# A minibinder for the ribonuclease P protein component

The starting design is a 77-residue minibinder with five strands and a helix, lying with its sheet against the ribonuclease P protein component.

Starting design: GILDIYEDDDFVEIRADKDGDGEVDYSVTIRFDDEDGELYIFVWNANDRMIWKSVVNASRSEMERVGLRVIRRFLRQ

Target: MHRIVKRKDFLAAASGLRANSGPLLLQGRDRADETAPRIGLTVTKKHGNAVERNRIRRRLRAAVRDALPRAGKDGFDYVIVARRAALGTPFADLVKDIERGIARLHSGSRRPPRPAREQTARGPAHADGETLHDQ

Computed backbone of the complex, before any changes:
């Protein structure tokens, strides 16, 4: 299992595709290459001590190993955000949640993000780029 | 109103219900990048589509405050 290491890659996934699945928020990003899928994990702190959070990380990594070969696509980064309810979620349900979340990311109902090249071109100055819109 | 707040060291998610029906209408996700010292803010609608984004120079500790300020703008009529 390959892991996302760099914070910029977590950020790219955060601006990409999104899907909710059970206690999980899935984020996805097309790297536009042919290499194996990569996984990043974010385990939220609320109501979990260090031991509990490490346990859920281990369980999520194991669940990903089961889910990713069937559901993942080469060339993609996936970030799994585990919300509080994941602490009590049975392992088999975590596997299903990951599989369904990835499938939802790849469904035709999602809008693609803007090209990463345009975002890179506005790097240092983009702090004032996008304005808040009134609804 | 605000339904949930989820947080980690470099991440915040706020989920909000505009109409009081218990369904999420908007959510905000924020990630902090310690390399440039900035918060990357994204707003999502009920269909999980991004409808707004911004980058602000603010500390990691300000993510929840910033996220609440942003989501409240989308909850106003």
């Amino acid at each position: 299992m390959h892991r996302i290491v760099k914070r910029k890659d977590f950020l790219a996934a955060a601006s990409g595709l999104r899907a909710n699945s059970g206690p999980l928020l899935l984020q996805g990003r097309d790297r536009a290459d042919e290499t194996a899928p990569r996984i990043g994990l974010t385990v939220t702190k609320k109501h979990g001590n260090a031991v509990e959070r490490n346990r859920i990380r281990r369980r999520l990594r194991a669940a990903v190993r089961d889910a990713l070969p069937r559901a993942g696509k080469d060339g993609f980064d996936y970030v799994i955000v585990a919300r509080r309810a994941a602490l009590g979620t049975p392992f088999a349900d975590l596997v299903k949640d990951i599989e369904r979340g990835i499938a939802r990311l790849h469904s035709g109902s999602r809008r693609p993000p803007r090209p990463a090249r345009e975002q890179t071109a506005r790097g240092p100055a983009h702090a004032d780029g996008e304005t808040l819109h009134d609804q | 109103g605000i339904l949930d707040i989820y947080e980690d060291d470099d991440f915040v998610e706020i989920r909000a219900d505009k109409d009081g029906d218990g369904e999420v209408d908007y959510s905000v996700t924020i990630r902090f990048d310690d390399e440039d010292g900035e918060l990357y803010i994204f707003v999502w609608n009920a269909n999980d589509r991004m409808i707004w984004k911004s980058v602000v120079n603010a500390s990691r500790s300000e993510m929840e405050r910033v996220g609440l300020r942003v989501i409240r703008r989308f909850l106003r009529q």

The binder's acidic side chains pair with target Arg7, Arg18, Lys45 and Arg83, while its aromatic rings cover target Leu11, Ala14 and Val81. All structures and binding outcomes here are computed rather than measured.

Each step edits the baseline, the best design so far. Residues belong to the binder unless marked as the target's.

## The sheet and its edge strands

Step 1. Glu7 makes a backbone hydrogen bond with target Lys45, Glu13 pairs with target Arg18 and Arg83, and Phe74 has no steady partner. Is the variant with Glu7 to Ala, Glu13 to Leu and Phe74 to Leu predicted to bind more strongly?

Prediction: No, it appears to bind far more weakly, with no reliable placement. Losing Glu13's two salt bridges is a plausible cause.

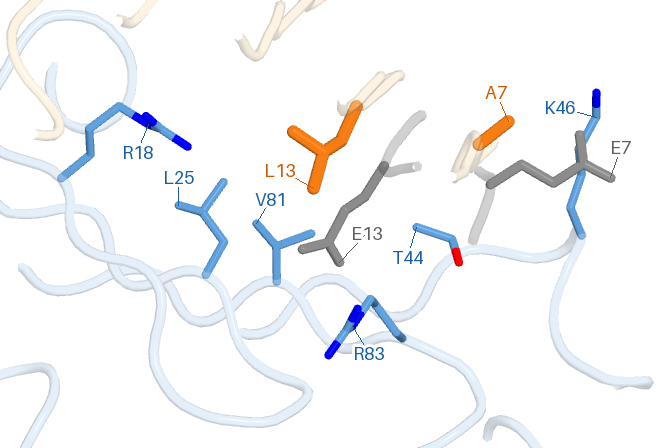
Glu7 to Ala and Glu13 to Leu near target Arg18 and Arg83, with old side chains gray, new ones orange and target residues blue. The close-ups each come from a single predicted structure, whose polar contacts are dashed; only those that persist from model to model count as bonds in the text.

Step 2. Tyr6 rests on target Thr44 and Arg83, Tyr40 covers target Leu11, and Asp4 is unengaged. Do Asp4 to Glu, Tyr6 to Asn and Tyr40 to Trp make a better predicted binder?

Prediction: Yes, they do, and all three join the baseline. Glu4 grazes target Arg83, Asn6 keeps target Thr44, and Trp40 stays on target Leu11, which its broader ring may bury better. No edit is tested alone.

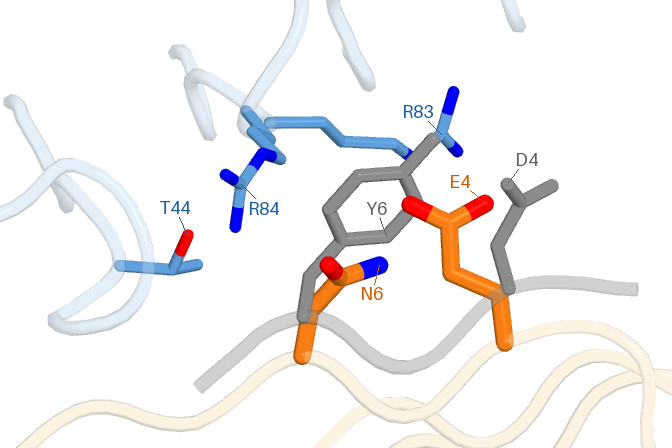
Tyr6 to Asn and Asp4 to Glu beside target Thr44 and Arg83.

Step 3. Arg31 lies against target Phe10 and Ala14 and hydrogen-bonds to target Gln27 and Thr42. Trp44 meets target Arg18, Lys53 meets target Gln119, and Trp52 is unengaged. Should Arg31 to Tyr, Trp44 to His, Trp52 to Ser and Lys53 to Trp be avoided?

Prediction: Yes, modelled binding drops sharply. The binder shifts, and although His44 keeps its contact, the bonds to target Thr42 and Gln119 vanish. Rigid rings probably cannot replace the long, flexible hydrogen-bond donors.

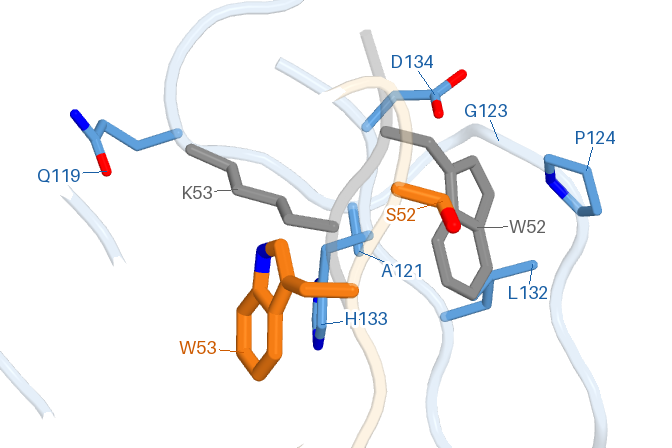
Lys53 to Trp and Trp52 to Ser near target Gln119 and Leu132.

Step 4. Phe42 covers target Ala14 and Ser15, Met50 also touches that serine, and Ser54 has no partner. Would Phe42 to Leu, Met50 to Lys and Ser54 to Arg likely compromise the modelled hold?

Prediction: Yes, they likely weaken it. In a shifted pose, Lys50 bonds to target Ser15's backbone and Arg54 brushes target Glu130. Leu42 misses target Ala14, suggesting that this patch needs a ring's reach.

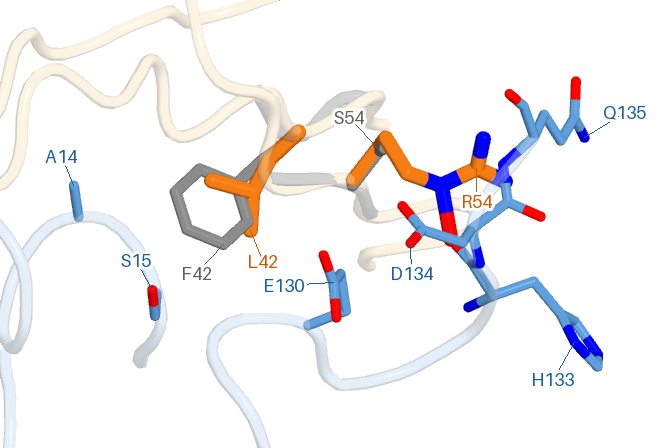
Ser54 to Arg and Phe42 to Leu near target Ala14, Ser15 and Glu130, with the old binder overlaid on the new pose.

## The acidic loop and second strand

Step 5. Glu7 bonds to target Lys45's backbone and Glu35 pairs with target Arg7, while Glu38 and Ser54 are unengaged. Is the variant with Glu7 to Leu, Glu35 to Arg, Glu38 to Ala and Ser54 to Pro predicted to bind more strongly?

Prediction: No, it appears far weaker, and its position is uncertain. Arg35 may repel target Arg7, and proline may disrupt the fifth strand.

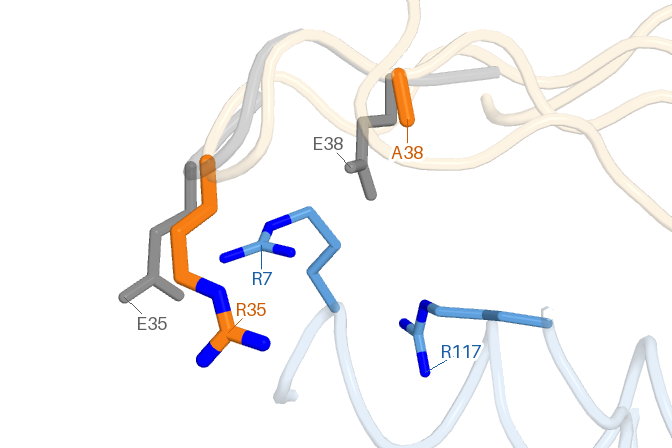
Glu35 to Arg and Glu38 to Ala, overlaid on the earlier pose, near target Arg7 and Arg117.

Step 6. Glu13 bridges target Arg18 and Arg83, and Asp34 pairs with target Arg7. Trp52 and Ser54 lack steady contacts. Do Glu13 to Trp, Asp34 to Asn, Trp52 to Phe and Ser54 to Gln make a better predicted binder?

Prediction: No, a far worse one, without a dependable pose. Removing two acids that face arginines probably costs much of the attraction.

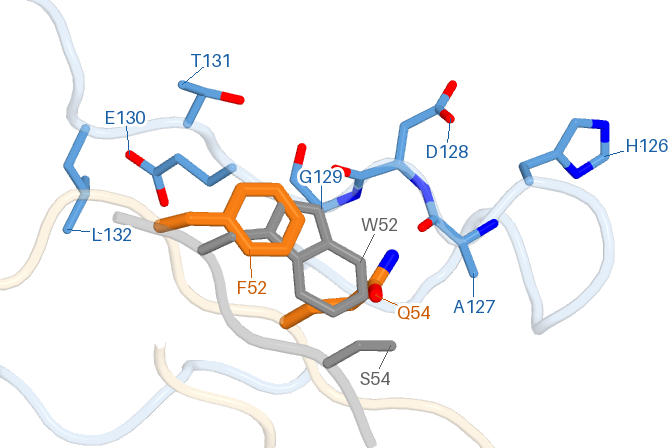
Trp52 to Phe and Ser54 to Gln along target His126 through Leu132.

Step 7. Phe11 sits on target Thr42 and Val81, and the helix's Arg73 on target Pro124. Glu38 and Arg49 are unengaged. Should Phe11 to Tyr, Glu38 to Ile, Arg49 to Leu and Arg73 to Ser be avoided?

Prediction: Yes, computed binding falls steeply, and no clear arrangement emerges. Tyrosine's hydroxyl may fit poorly against target Val81, though the other edits could contribute.

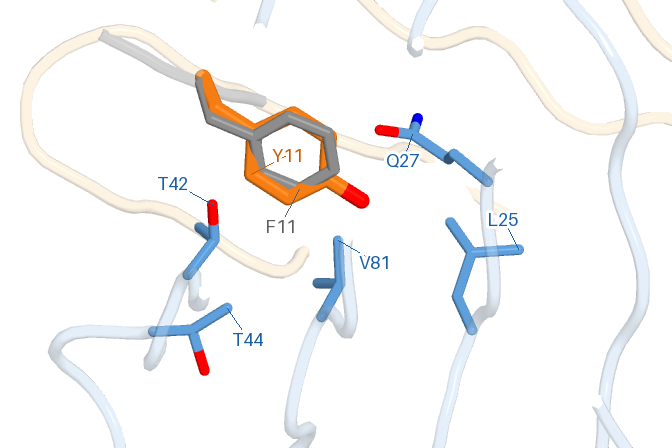
Phe11 to Tyr, overlaid on the earlier pose, near target Thr42 and Val81.

Step 8. Arg15 presses against the like-charged target Arg83, Glu35 pairs with target Arg7, and Arg49 has no partner. Would Arg15 to Leu, Glu35 to Leu and Arg49 to Lys likely compromise the modelled hold?

Prediction: Yes, severely. Leu15 still touches target Arg83 and Lys49 skims target Arg110, but Leu35 loses contact. The missing salt bridge may outweigh any relief from repulsion.

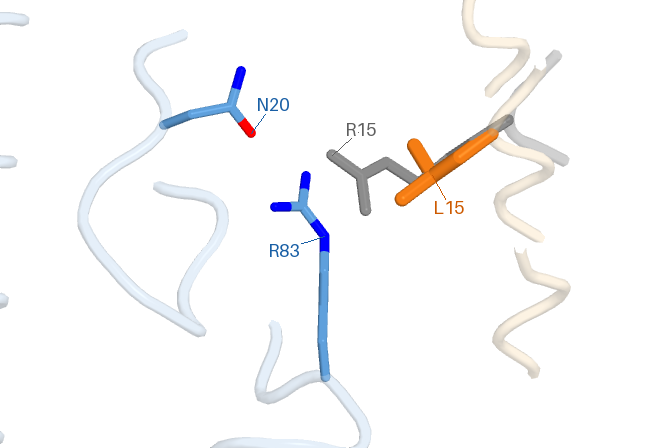
Arg15 to Leu beside target Asn20 and Arg83.

Step 9. Asn6, Arg15 and Met50 touch target Thr44, Arg83 and Ser15, respectively. Is the variant with Asn6 to Ala, Arg15 to Tyr and Met50 to Trp predicted to bind more strongly?

Prediction: No, it appears to bind much more weakly. Without a trustworthy pose, contacts cannot explain why.

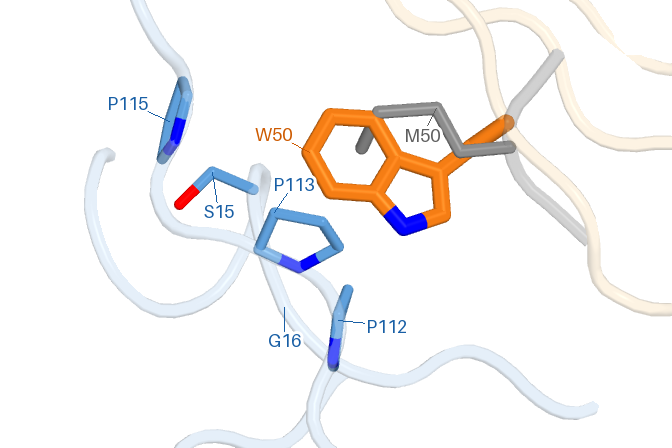
Met50 to Trp, overlaid on the earlier pose, near target Ser15 and Gly16.

Step 10. Phe11 covers target Thr42 and Val81, Phe42 covers target Ala14 and Ser15, and Arg49 is unengaged. Do Phe11 to Asp, Phe42 to Trp and Arg49 to Asn make a better predicted binder?

Prediction: No, a much worse one, with no settled placement. Burying a charge where Phe11's nonpolar ring sits is probably costly.

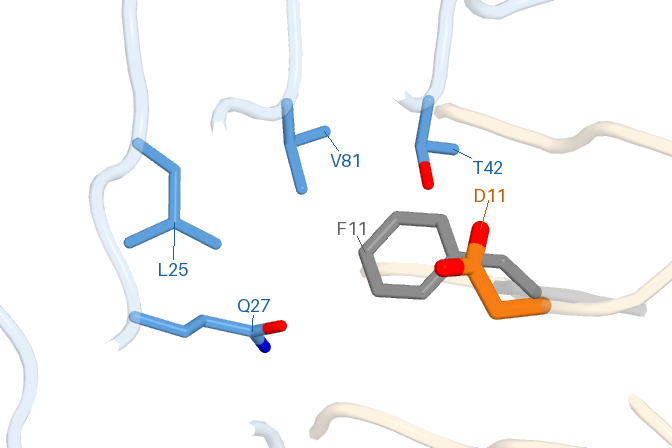
Phe11 to Asp, overlaid on the earlier pose, near target Leu25, Thr42 and Val81.

## The first strand and the last hairpin

Step 11. Asp8 touches target Thr42, Met50 touches target Ser15, and Val55 has no partner. Should Asp8 to Ala, Met50 to Lys and Val55 to Ile be avoided?

Prediction: No, they boost modelled binding and enter the baseline. The pose shifts, Ala8 skims target Thr42 through Lys45, and Ile55 stays unengaged. Lys50 hydrogen-bonds to target Ser15's backbone and lies against target Leu132. Its long chain and polar tip may help, although it also appears in step 4's loss.

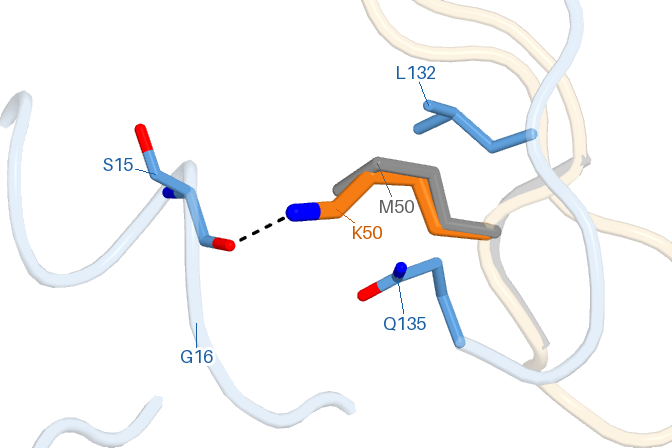
Met50 to Lys near target Ser15 and Leu132, with the old binder overlaid on the new pose.

Step 12. Glu7 bonds to target Lys45's backbone, Glu13 bridges target Arg18 and Arg83, and Phe32 grazes target Arg7 and Leu11. Would Glu7 to Asp, Glu13 to Leu and Phe32 to Tyr likely compromise the modelled hold?

Prediction: Yes, greatly. Asp7 keeps the backbone bond, Tyr32 loses contact, and Leu13 merely rests on target Arg83. Glu4 now pairs with that arginine, but apparently cannot replace Glu13's two bridges.

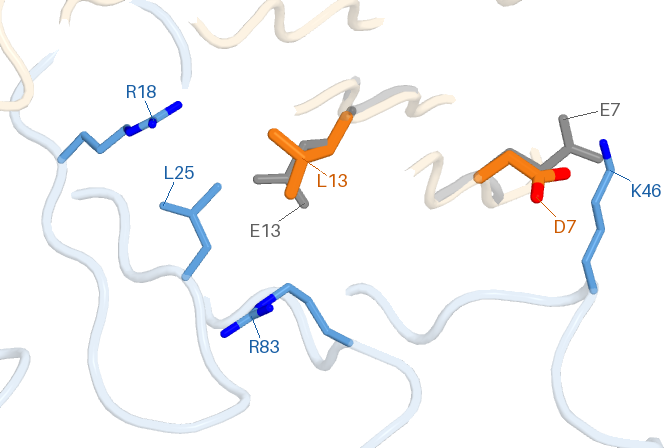
Glu13 to Leu and Glu7 to Asp near target Arg18, Lys46 and Arg83.

Step 13. Ala8 skims target Thr42 through Lys45, and Asp48 pairs with target Arg18 and bonds to target Asn20. Lys50 and Ile51 bond to the backbones of target Ser15 and Leu132, respectively. Is the variant with Ala8 to Asp, Asp48 to Asn, Lys50 to Met and Ile51 to Val predicted to bind more strongly?

Prediction: No, it appears far weaker. The binder shifts, Asn48 trades the salt bridge for a hydrogen bond, and both backbone bonds disappear. Undoing two of step 11's edits probably contributes.

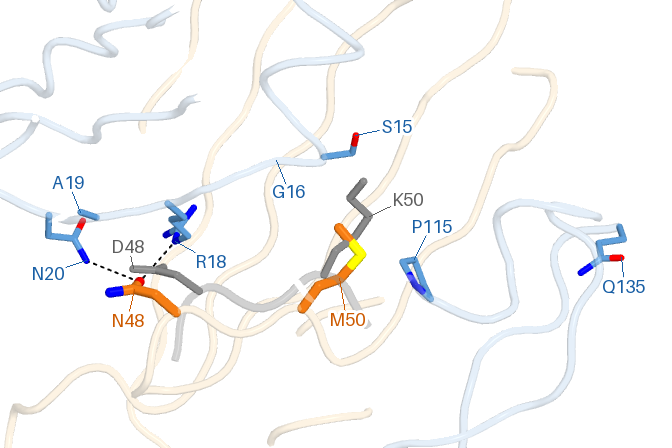
Asp48 to Asn and Lys50 to Met near target Ser15, Arg18 and Asn20.

Step 14. Asp48 engages target Arg18 and Asn20, Arg49 reaches target Gly108 and Gln135, and Ile51 bonds to target Leu132. Do Asp48 to Asn, Arg49 to Asn and Ile51 to Val make a better predicted binder?

Prediction: No, a worse one. In a shifted pose, Asn48 keeps both partners, but the shorter Asn49 only brushes target Ser109 and Val51 loses its backbone bond. Those losses may explain the decline.

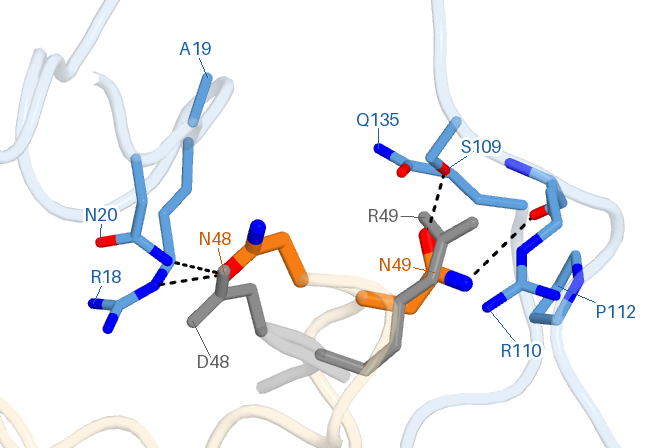
Asp48 to Asn and Arg49 to Asn near target Arg18, Ser109 and Gln135.

## The sheet face and surrounding loops

Step 15. Asn6 touches target Thr44 and Arg83, Trp40 target Leu11, Trp44 target Arg18, and Lys50 target Ser15 and Leu132. Should Asn6 to Phe, Trp40 to Tyr, Trp44 to Phe and Lys50 to Met be avoided?

Prediction: Yes, expected binding drops sharply, even though Phe6 spreads onto target Thr42, Val43, Val81 and Ala82. The pose shifts, and hydrogen bonds to target Ser15 and Gln27 are lost. These losses and the smaller rings at 40 and 44 may outweigh the added packing.

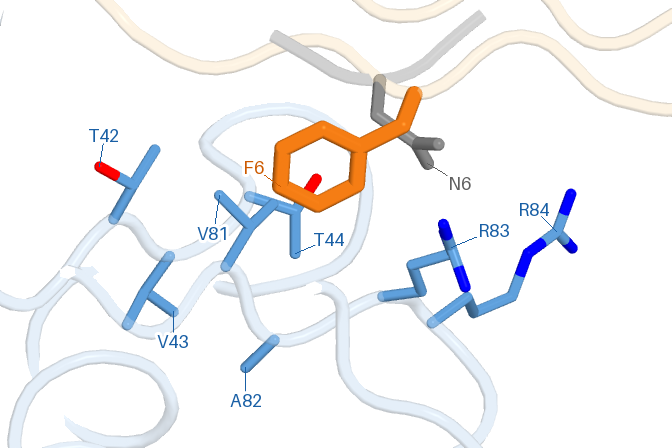
Asn6 to Phe among target Thr42, Thr44, Val81 and Arg83.

Step 16. Ala8 grazes target Thr42 through Lys45, while Ser27 hydrogen-bonds to target Arg18 and Trp44 lies against it. Would Ala8 to Asn, Ser27 to Trp and Trp44 to Phe likely compromise the modelled hold?

Prediction: Yes, severely, leaving no reliable pose. A bulky Trp27 may crowd the arginine while removing serine's bond.

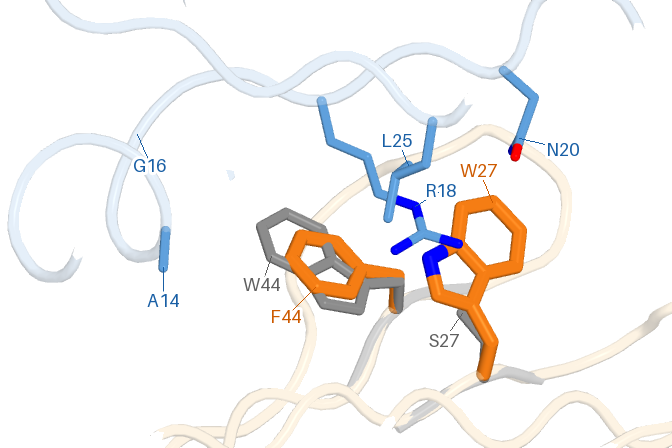
Trp44 to Phe and Ser27 to Trp, overlaid on the earlier pose, around target Arg18.

Step 17. Asp48 engages target Arg18 and Asn20, while Val12, Asp36 and Asn57 lack steady partners. Is the variant with Val12 to Phe, Asp36 to Asn, Asp48 to Asn and Asn57 to Lys predicted to bind more strongly?

Prediction: Yes, it appears stronger and becomes the baseline. Asn48 hydrogen-bonds to both partners, the other three remain unengaged, and Phe11 gains target Leu25. The benefit may be indirect, perhaps through Phe12 adjusting the sheet. Asn48 seems tolerated, pointing to its companion edits as the trouble in steps 13 and 14.

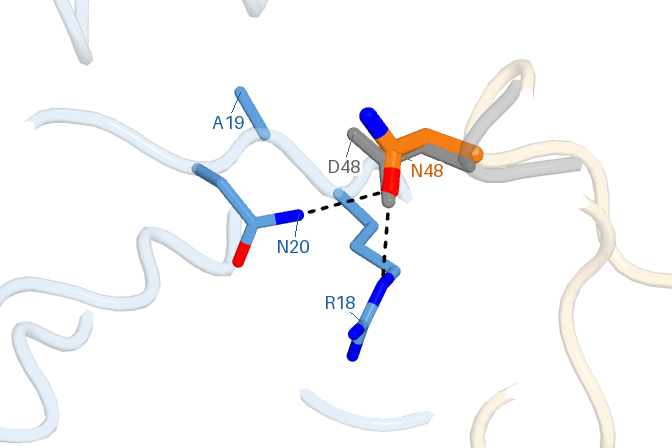
Asp48 to Asn beside target Arg18, Ala19 and Asn20.

Step 18. Glu7 and Ile51 make backbone bonds with target Lys45 and Leu132, respectively. Arg15 sits by target Arg18 and Arg83, and Asp34 pairs with target Arg7. Do Glu7 to Asp, Arg15 to Phe, Asp34 to Glu and Ile51 to Trp make a better predicted binder?

Prediction: No, a far worse one, whose placement is unresolved. Both acids keep their charge, so the new rings are plausible suspects.

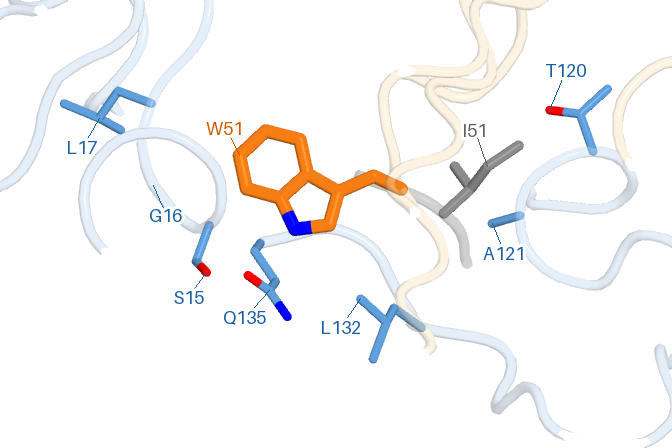
Ile51 to Trp, overlaid on the earlier pose, near target Ser15 and Leu132.

## The whole interface

The best design comes from step 17, retains the edits of steps 2 and 11, and is predicted to bind far better than the start, with a confidently modelled interface.

Final design: GILEINEADDFFEIRADKDGDGEVDYSVTIRFDDENGELWIFVWNANNRKIWKSIVKASRSEMERVGLRVIRRFLRQ

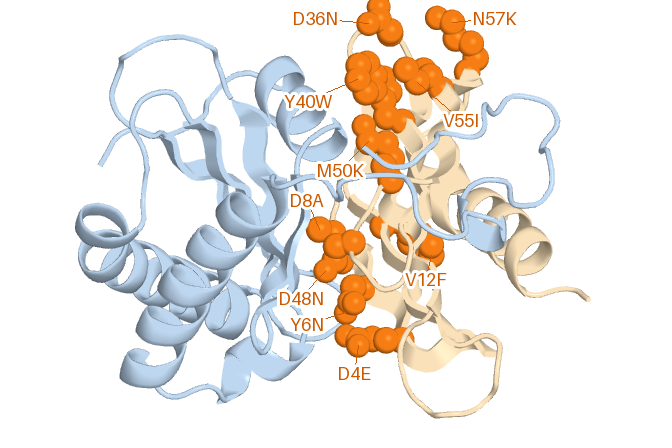
The final complex, with the target pale blue, the binder pale orange and side chains that differ from the start as orange spheres.

The predictions favor acids facing the target's basic residues: Glu13 for target Arg18 and Arg83, Asp9 for target Lys45, and Asp10 and Asp34 for target Arg7. They also favor aromatic cover, with Phe11 on target Leu25 and Val81, Trp40 on target Leu11, Phe42 on target Ala14, and Trp44 on target Arg18.

Hydrogen bonds complete the modelled fit, from small Ser27, neutral Asn48, and long Arg31 and Lys50. The edge strands add backbone bonds, through Glu7 to target Lys45 and through Ile51 and Lys53 to target Leu132 and Glu130.

Because the edits come in groups, individual preferences remain inferences. Still, the predictions argue against removing the acids at 13, 34 or 35, making position 11 polar, putting rings at 27 or 31, or replacing Ile51 or Arg15, even though Arg15 sits beside like charges.